# Nanobody substitutions against a DUF1493 family protein

The binder covers a mostly helical surface of its target, a DUF1493 family protein from Alteromonadales. Two stretches of the target chain form this surface, each mixing hydrophobic side chains with charged ones, mainly acidic.

Target sequence: MESTERLNLFLIECGLDKYVKNDSDLDIKLFHDLDFYGDVAESCIELLRDKYGVDTSYFIFEDYFPDEFPGNTQFQKVLVSLIPFLRKKHVDKSRYKPFTFNKIKCAIASGRLT

Starting nanobody (VHH): QVQLQESGGGLVQAGSSLRLACAATGSISKFNSMGWYRQAPGKQRGMVAIISDDGYAYYADSVKGRFTISRDNAKNTVYLQMNSLKPEDTATYYCHATGWIRVNGRMRLQPYWGQGTQVTVSS

Computed backbone of the complex, before any changes:
């Protein structure tokens, strides 16, 4: 099975296929462009490892994706929701490396996510 | 708990048609994908067809043009219309689905499998 075909199958399973209709869409960034991060991103990386046989042992998730939501206590969540300015400051996207669909395609082709 | 229940398998002659159905019940209201895998004796389980929640379908080369996958999202049901059946299509057919669930407050992508239904195509 070609790496493009394996990419399409992976995307369908993660519910991401709607974002990738042609080759130019491979440059779309999961977090920066789609707000895809946290638990859902972690689970998709695990799928890549467990079903697609991709070595993720050198991949540093936190370089690319933030945690699901800063301030996991109920009090912190309420505080952040009441101050929209504070919410914007908690998610500085420029701190994270871009993670594109092309990176996934290359990882499937090479067998390693870096 | 999610359960996948297949139906529609059986013994048919080559050139015949069969329609498989798989209904999903349980705590998930929507699946990212639903589809069909098959496994013949002595072979690895392989993908037959998969369909996304918005209807994009992907097929194994061996069944293109003969098999058609469809889904009814309101019923959480996926169908496989199998035309021009060949003896090589003889296998156990497994329903497969993936969807997002929440486990201990965290979102997880969960695969689900049916028990399988036998399709036997005699020459």
């Amino acid at each position: 099975m070609e790496s493009t075909e394996r990419l399409n199958l992976f995307l369908i399973e993660c519910g991401l296929d709607k974002y990738v209709k042609n080759d130019s869409d491979l440059d779309i960034k999961l977090f920066h462009d789609l707000d895809f991060y946290g638990d859902v991103a972690e689970s998709c990386i695990e799928l890549l490892r467990d079903k697609y046989g991709v070595d993720t042992s050198y991949f540093i998730f936190e370089d690319y994706f933030p945690d699901e939501f800063p301030g996991n206590t109920q009090f912190q969540k309420v505080l952040v929701s009441l101050i929209p300015f504070l919410r914007k400051k908690h998610v500085d996207k420029s701190r994270y490396k871009p993670f594109t669909f092309n990176k996934i395609k290359c990882a499937i082709a090479s067998g390693r996510l870096t | 708990q999610v359960q996948l229940q297949e139906s529609g398998g059986g013994l048919v002659q080559a050139g015949s048609s069969l329609r498989l159905a798989c209904a999903a019940t349980g705590s998930i209201s929507k699946f990212n994908s639903m589809g069909w895998y098959r496994q013949a004796p002595g072979k690895q389980r392989g993908m037959v067809a998969i369909i996304s929640d918005d209807g994009y379908a992907y097929y194994a080369d061996s069944v293109k043009g003969r098999f058609t996958i469809s889904r009814d999202n309101a019923k959480n049901t996926v169908y496989l219309q199998m035309n021009s059946l060949k003896p090589e299509d003889t296998a156990t057919y497994y329903c497969h689905a993936t969807g997002w669930i929440r486990v201990n407050g965290r979102m997880r992508l969960q695969p689900y499998w049916g028990q399988g239904t036998q399709v036997t195509v005699s020459s």

All structures and effects on binding here are computed rather than measured, and may not hold in an experiment. Numbering is sequential along each chain and follows no antibody scheme. Every substitution is in the binder and is made on the current lead, initially the starting nanobody.

## Mutant 1

S33K+Y58L changes a CDR1 serine and a CDR2 tyrosine that both rest against target I12. The mutant scores below the current lead. K33 forms a salt bridge with target E13 but sits near target K51, while L58 touches target N8, L9 and I12. Repulsion between the lysines may offset these gains.

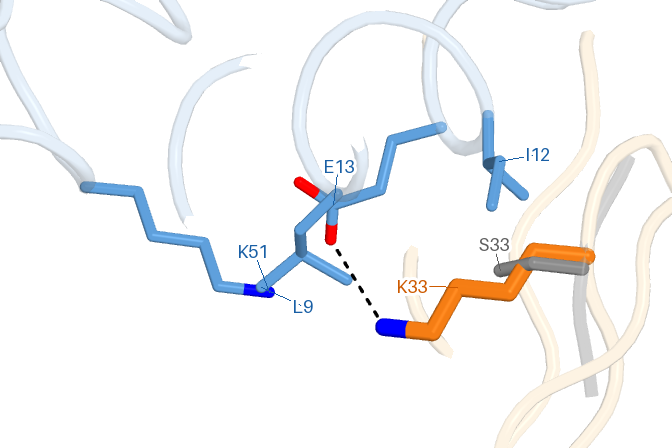
S33K near target L9, I12, E13 and K51, with the old side chain gray, the new one orange and target residues blue. In every panel, a dashed line is a polar contact in that particular model; the description keeps to bonds found in a majority of the models.

## Mutant 2

Y56L+H96E+L109Y alters two marginal contacts and CDR3's L109, which lies against target E13, C14 and L47. The combination is predicted to weaken binding. E96 pairs with target K51 but approaches the acidic E13, and Y109 loses target C14. Either charge repulsion or a poorly fitting ring could be responsible.

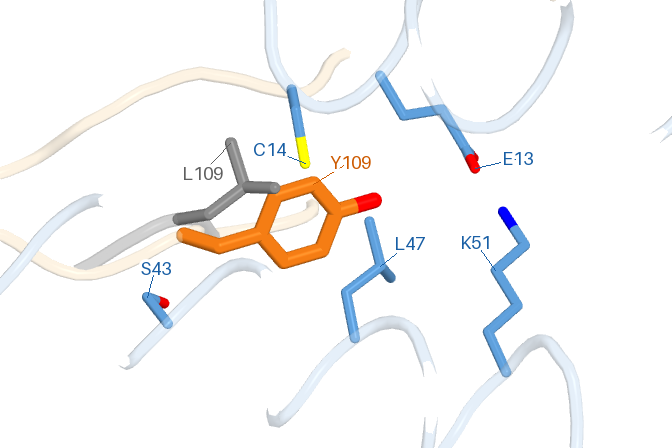
L109Y with target E13, C14, S43, L47 and K51.

## Mutant 3

N32R+R106K replaces a CDR1 asparagine that hydrogen-bonds to the backbone of target E13, and a CDR3 arginine salt-bridged to target D39 and E42. It ranks far worse. R32 lacks the backbone bond, and K106 keeps only the E42 bridge. Lysine preserves the charge but probably cannot span both acids as arginine's broad tip does.

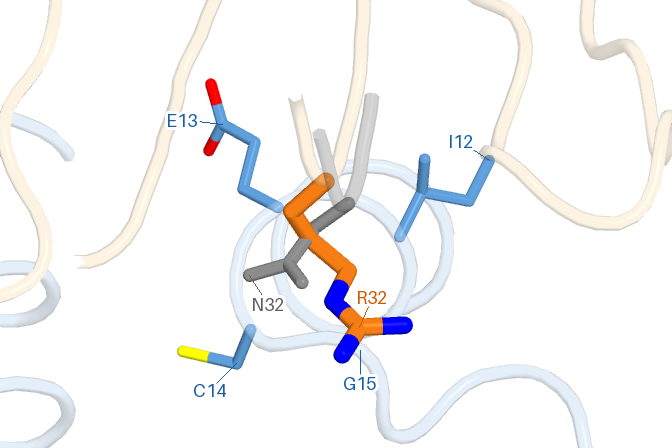
N32R beside target I12, E13, C14 and G15.

## Mutant 4

I50T+I51T+Y58S acts on CDR2, where I50 covers target L9 and I12, Y58 leans on I12, and I51 grazes it. This mutant underperforms in silico. The nanobody sits differently, and none of the new residues holds a steady contact. Small polar side chains likely leave this hydrophobic patch poorly covered.

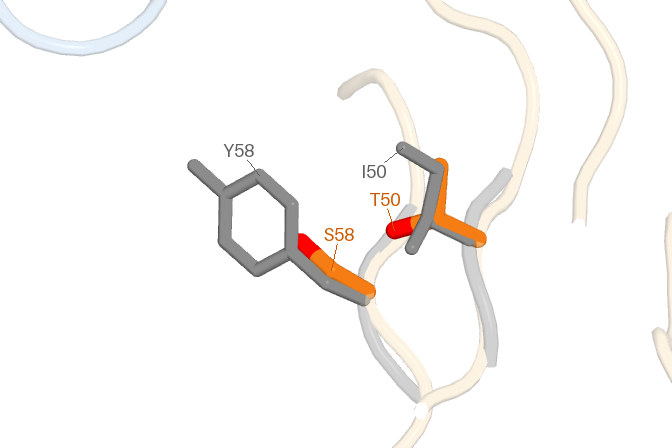
Y58S and I50T, with the old binder laid onto the new pose.

## Mutant 5

S52M+R106L puts hydrophobic residues in place of CDR2's S52, which touches target I12 and hydrogen-bonds to target D17, and R106, the partner of target D39 and E42. Predicted binding weakens sharply. The nanobody cannot be placed reliably, so blaming the lost polar groups is only an inference.

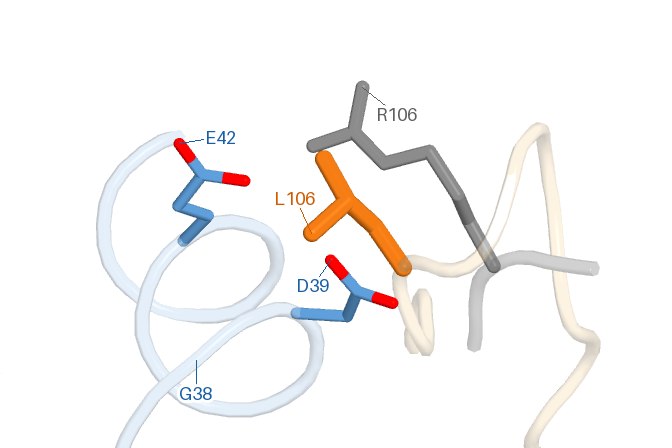
R106L laid onto the earlier design's pose, near target G38, D39 and E42.

## Mutant 6

S52H+R106H exchanges the same partners of target D17, D39 and E42 for histidines. The result is far inferior by the score, and its binding geometry is again uncertain. Histidine may be too bulky at 52, and too short and weakly charged at 106.

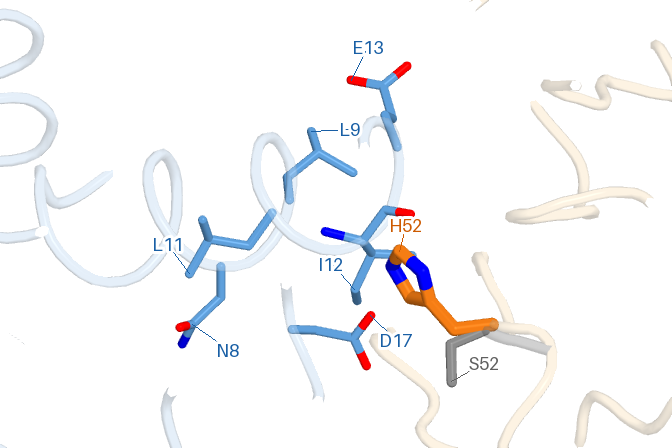
S52H laid onto the earlier design's pose, near target residues including I12, E13 and D17.

## Mutant 7

Y58R+W100M removes two aromatics: Y58, on target I12, and CDR3's W100, on target V40, S43 and C44. It ranks worse than the current lead. R58 reaches target N8 and I12, but M100 retains only target V40, and binder S52 loses its bond to target D17. Thinner hydrophobic coverage at 100 plausibly contributes.

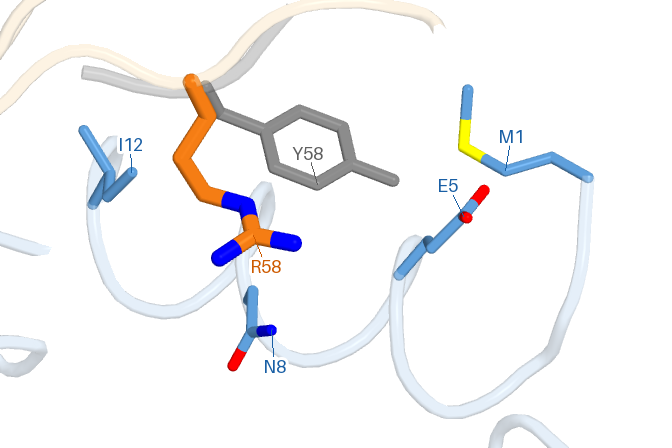
Y58R with target M1, E5, N8 and I12.

## Mutant 8

Y56N+W100F changes CDR2's Y56, which only brushes target I12 and D17, and the tryptophan over target V40, S43 and C44. The pair is predicted to strengthen binding and becomes the current lead. N56 hydrogen-bonds to target D17 and F100 keeps target V40 and C44, although binder M107 loses its backbone bond to target D39. The new bond, the more compact ring or both may help.

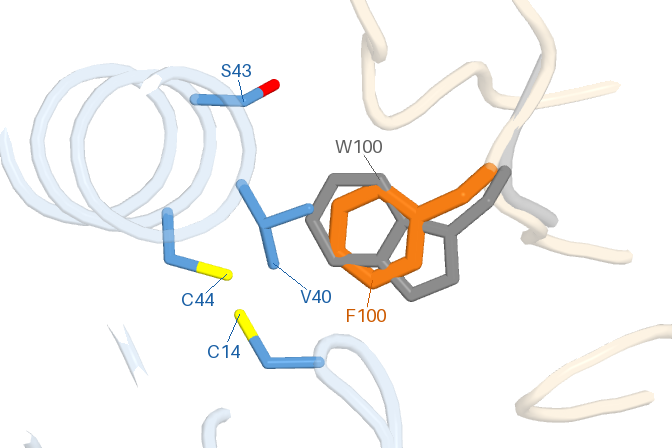
W100F against target C14, V40, S43 and C44.

## Mutant 9

I51F+F100A enlarges a residue at the fringe of target I12 and removes the ring covering target V40 and C44. It scores far below the current lead. Neither new residue makes a lasting contact, and binder N56 loses its bond to target D17. Alanine is probably too short to reach the hydrophobic surface.

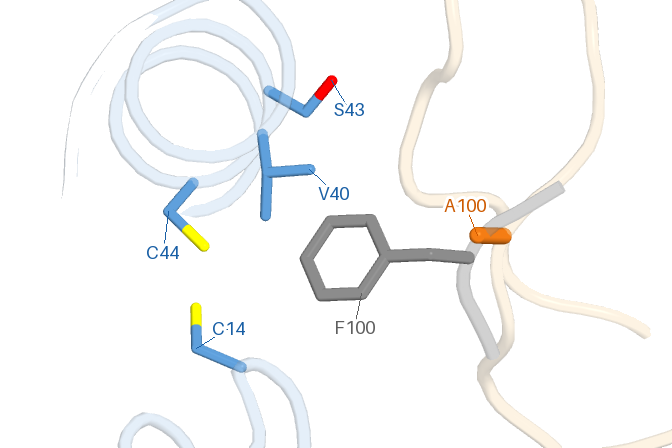
F100A with target C14, V40, S43 and C44.

## Mutant 10

D53Y+T98Y replaces CDR2's D53, which has no stable contact, and CDR3's T98, which hydrogen-bonds to the backbone of target E13. The mutant outperforms the current lead in silico, and both substitutions carry forward. Y98 lies against target E13 and L47, while Y53 stays off the target. The ring's packing may outweigh the lost bond, and removing an acid may also suit this acidic surface.

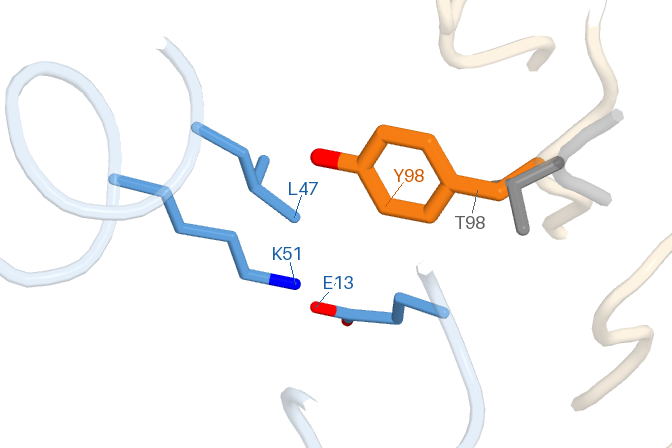
T98Y beside target E13, L47 and K51.

## Mutant 11

N32S+L109V shortens N32, which lies along target E13, C14 and G15, and L109, which contacts target C14 and L47. The ranking is much worse. Both positions keep their hydrogen bonds, but S32 loses its packing and V109 shifts to target S43 and C44. Side-chain reach seems to matter even when the bonds survive.

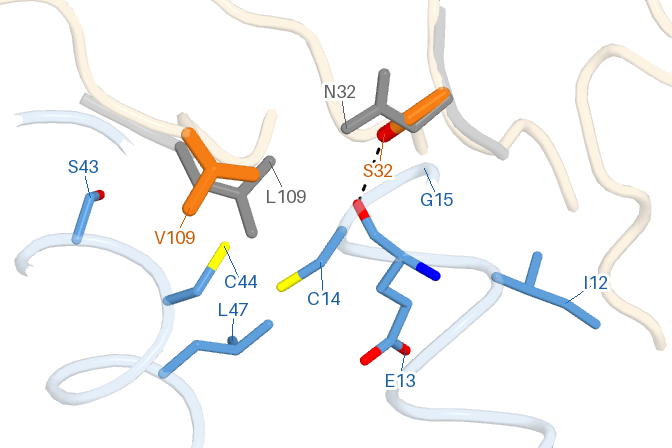
L109V and N32S among target residues including E13, C14, S43, C44 and L47.

## Mutant 12

S52V+R106K changes the serine bonded to target D17 and the arginine paired with target D39 and E42. It is predicted to weaken binding greatly. V52 still touches target I12 but has no hydroxyl to offer, and K106 meets target D39 without any salt bridge. The missing polar links are the likely cost.

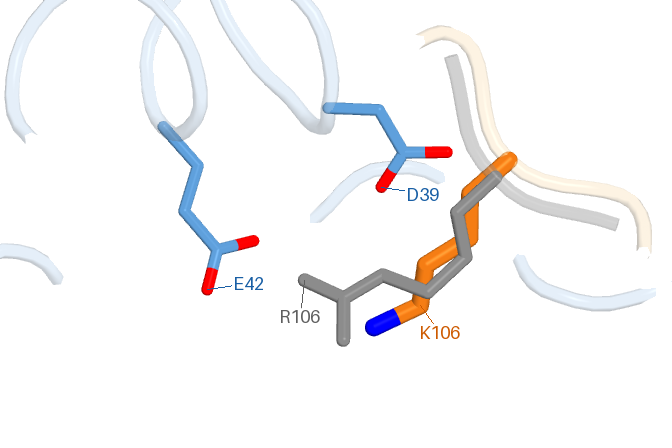
R106K with target D39 and E42.

## Mutant 13

Y98H+L109N makes two CDR3 neighbours of target L47 more polar. This mutant is markedly inferior by the score. H98 keeps target E13 and L47, whereas N109 gains a hydrogen bond to the E13 backbone and gives up target C14 and L47. That bond apparently does not repay the loss of leucine's hydrophobic contacts.

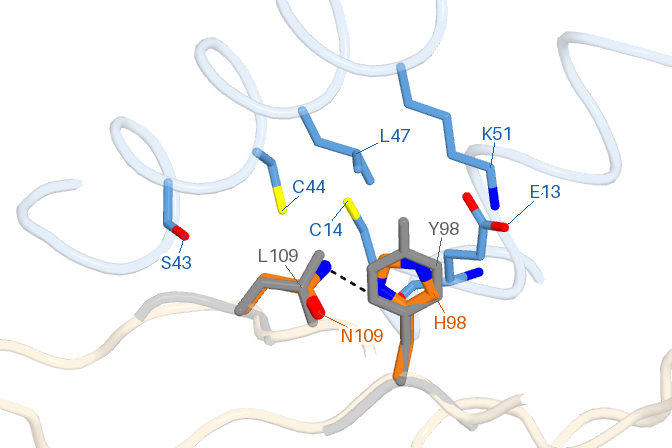
L109N and Y98H near target residues including E13, C14, S43 and L47.

## Mutant 14

Y58I+G99A+Q110M replaces Y58, now hydrogen-bonded to target N8 and touching I12, and two CDR3 residues without steady contacts. It scores above the current lead and takes its place. I58 spans target N8, L9 and I12, and binder F100 regains target C44. An aliphatic residue may suit this patch, but L58 makes the same contacts in the lower-scoring mutant 1. A99 and M110, still off the target, could help indirectly by shaping the loop.

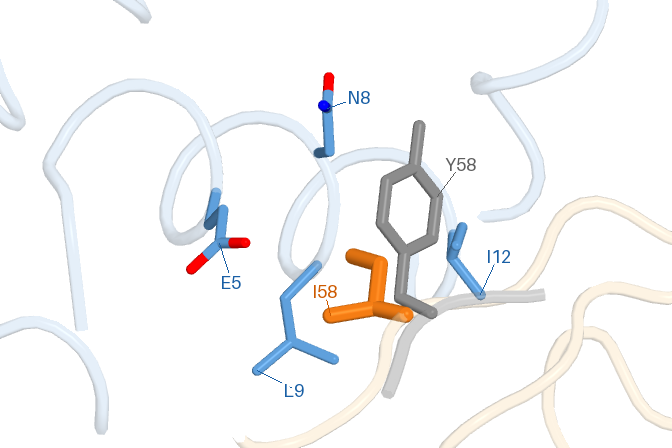
Y58I against target E5, N8, L9 and I12.

## Mutant 15

S52H+D54R alters two CDR2 neighbours of target D17: the serine bonded to it and an aspartate sharing its charge. The mutant underperforms badly in silico. H52 keeps the bond, but R54 sits near target K18, trading one like-charge pairing for another. Binder N32 and S33 lose target G15 and I12 respectively, perhaps because the larger residues displace CDR1.

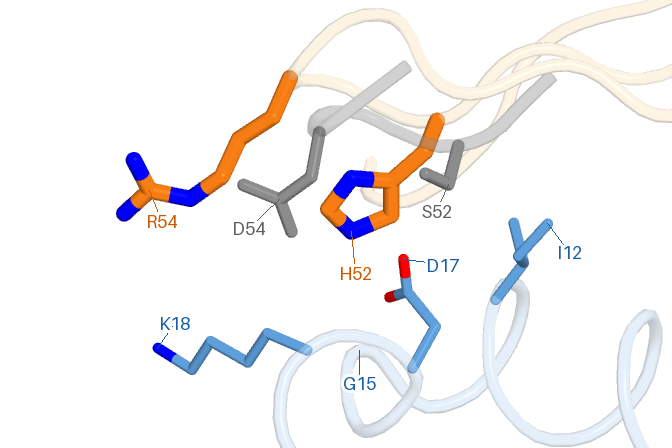
S52H and D54R with target I12, G15, D17 and K18.

## Mutant 16

N32W+S33D+I50D changes the asparagine bonded to the target's E13 backbone and the residues resting on target I12 and L9. It ranks far below the current lead. No dependable arrangement of the complex emerges. Acids facing a hydrophobic patch are probably costly, and tryptophan may crowd the target backbone.

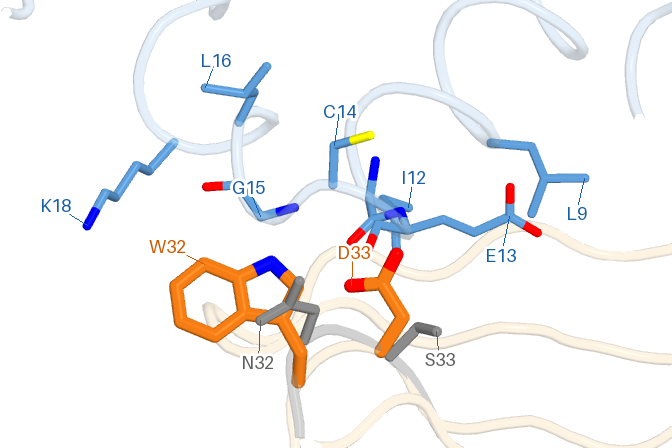
N32W and S33D laid onto the earlier design's pose, near target residues including I12, E13, C14 and G15.

## Mutant 17

N32F+R106M puts nonpolar side chains where the binder bonds to the target's E13 backbone and to its D39 and E42. A large weakening of binding is predicted. F32 touches target C14 and G15, and M106 touches target D39, but the hydrogen bond and salt bridges are gone. Nonpolar contact seems a poor substitute for them.

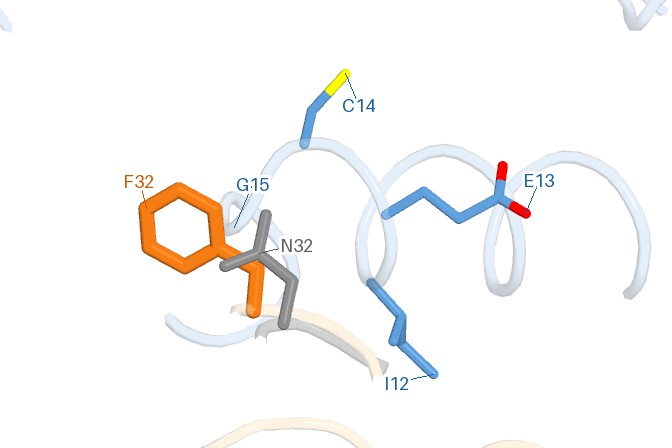
N32F beside target I12, E13, C14 and G15.

## Mutant 18

I51Q+M107Q changes I51, which skims target I12, and CDR3's M107, which rests on target V40. The score is about level, and the current lead stays. Both glutamines reproduce the old contacts, although binder F100 loses target C44. These positions appear to tolerate a polar side chain.

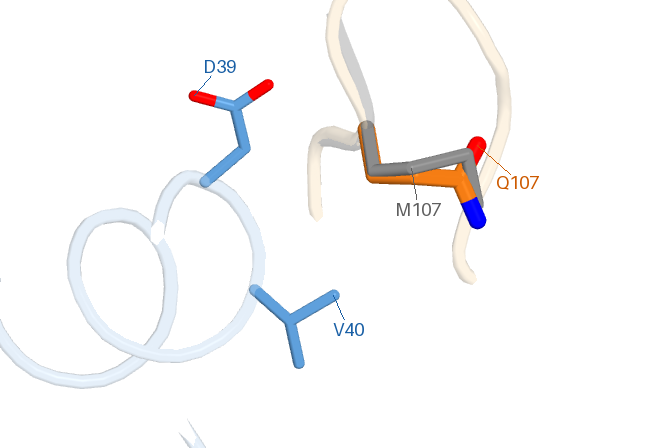
M107Q with target D39 and V40.

## Mutant 19

S33Y+Y59Q replaces the serine on target I12 and a CDR2 tyrosine with no persistent contact. It ranks worse. Y33 adds target E13, but binder L109 loses target L47, and framework residues Y37 and K64 lose their links to target K51 and E5. The larger residue at 33 may nudge the whole interface.

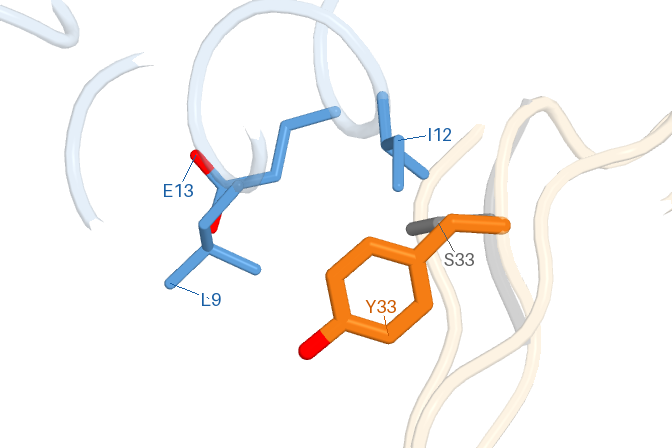
S33Y against target L9, I12 and E13.

## The final design

Mutant 14 is the overall best and ranks far better than the start in silico. It carries D53Y+Y56N+Y58I+T98Y+G99A+W100F+Q110M.

Final sequence: QVQLQESGGGLVQAGSSLRLACAATGSISKFNSMGWYRQAPGKQRGMVAIISYDGNAIYADSVKGRFTISRDNAKNTVYLQMNSLKPEDTATYYCHAYAFIRVNGRMRLMPYWGQGTQVTVSS

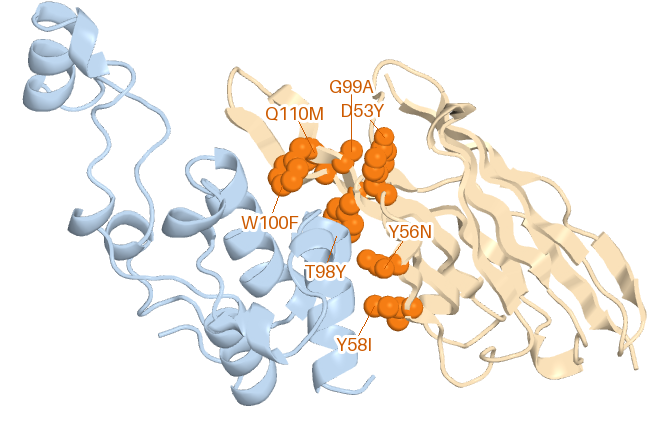
The final complex, with the target pale blue, the binder pale orange and side chains that differ from the start as orange spheres.

## What this target wants

Every mutant combines substitutions, so preferences at single positions are inferences. The predictions favor hydrophobic coverage of both helical stretches. Aliphatic binder residues I50 and I58 cover the patch around target L9 and I12. In CDR3, tyrosine at 98 meets target E13 and L47, an aromatic ring at 100 covers target V40 and C44, and leucine at 109 spans target C14 and L47.

Around this core, they favor specific polar partners: asparagine at 32 for the target's E13 backbone, serine at 52 and asparagine at 56 for target D17, and arginine at 106 for target D39 and E42. Binder Y37, K64 and R108 also engage target K51, E5 and E46 respectively, but are untested.

The predictions argue most strongly against replacing binder N32, S52 or R106, since every mutant that does so ranks far worse. They also disfavor large or charged residues at 33, polar residues at 50, loss of the ring at 100, and exchanging leucine at 109 for a shorter, bulkier or polar side chain.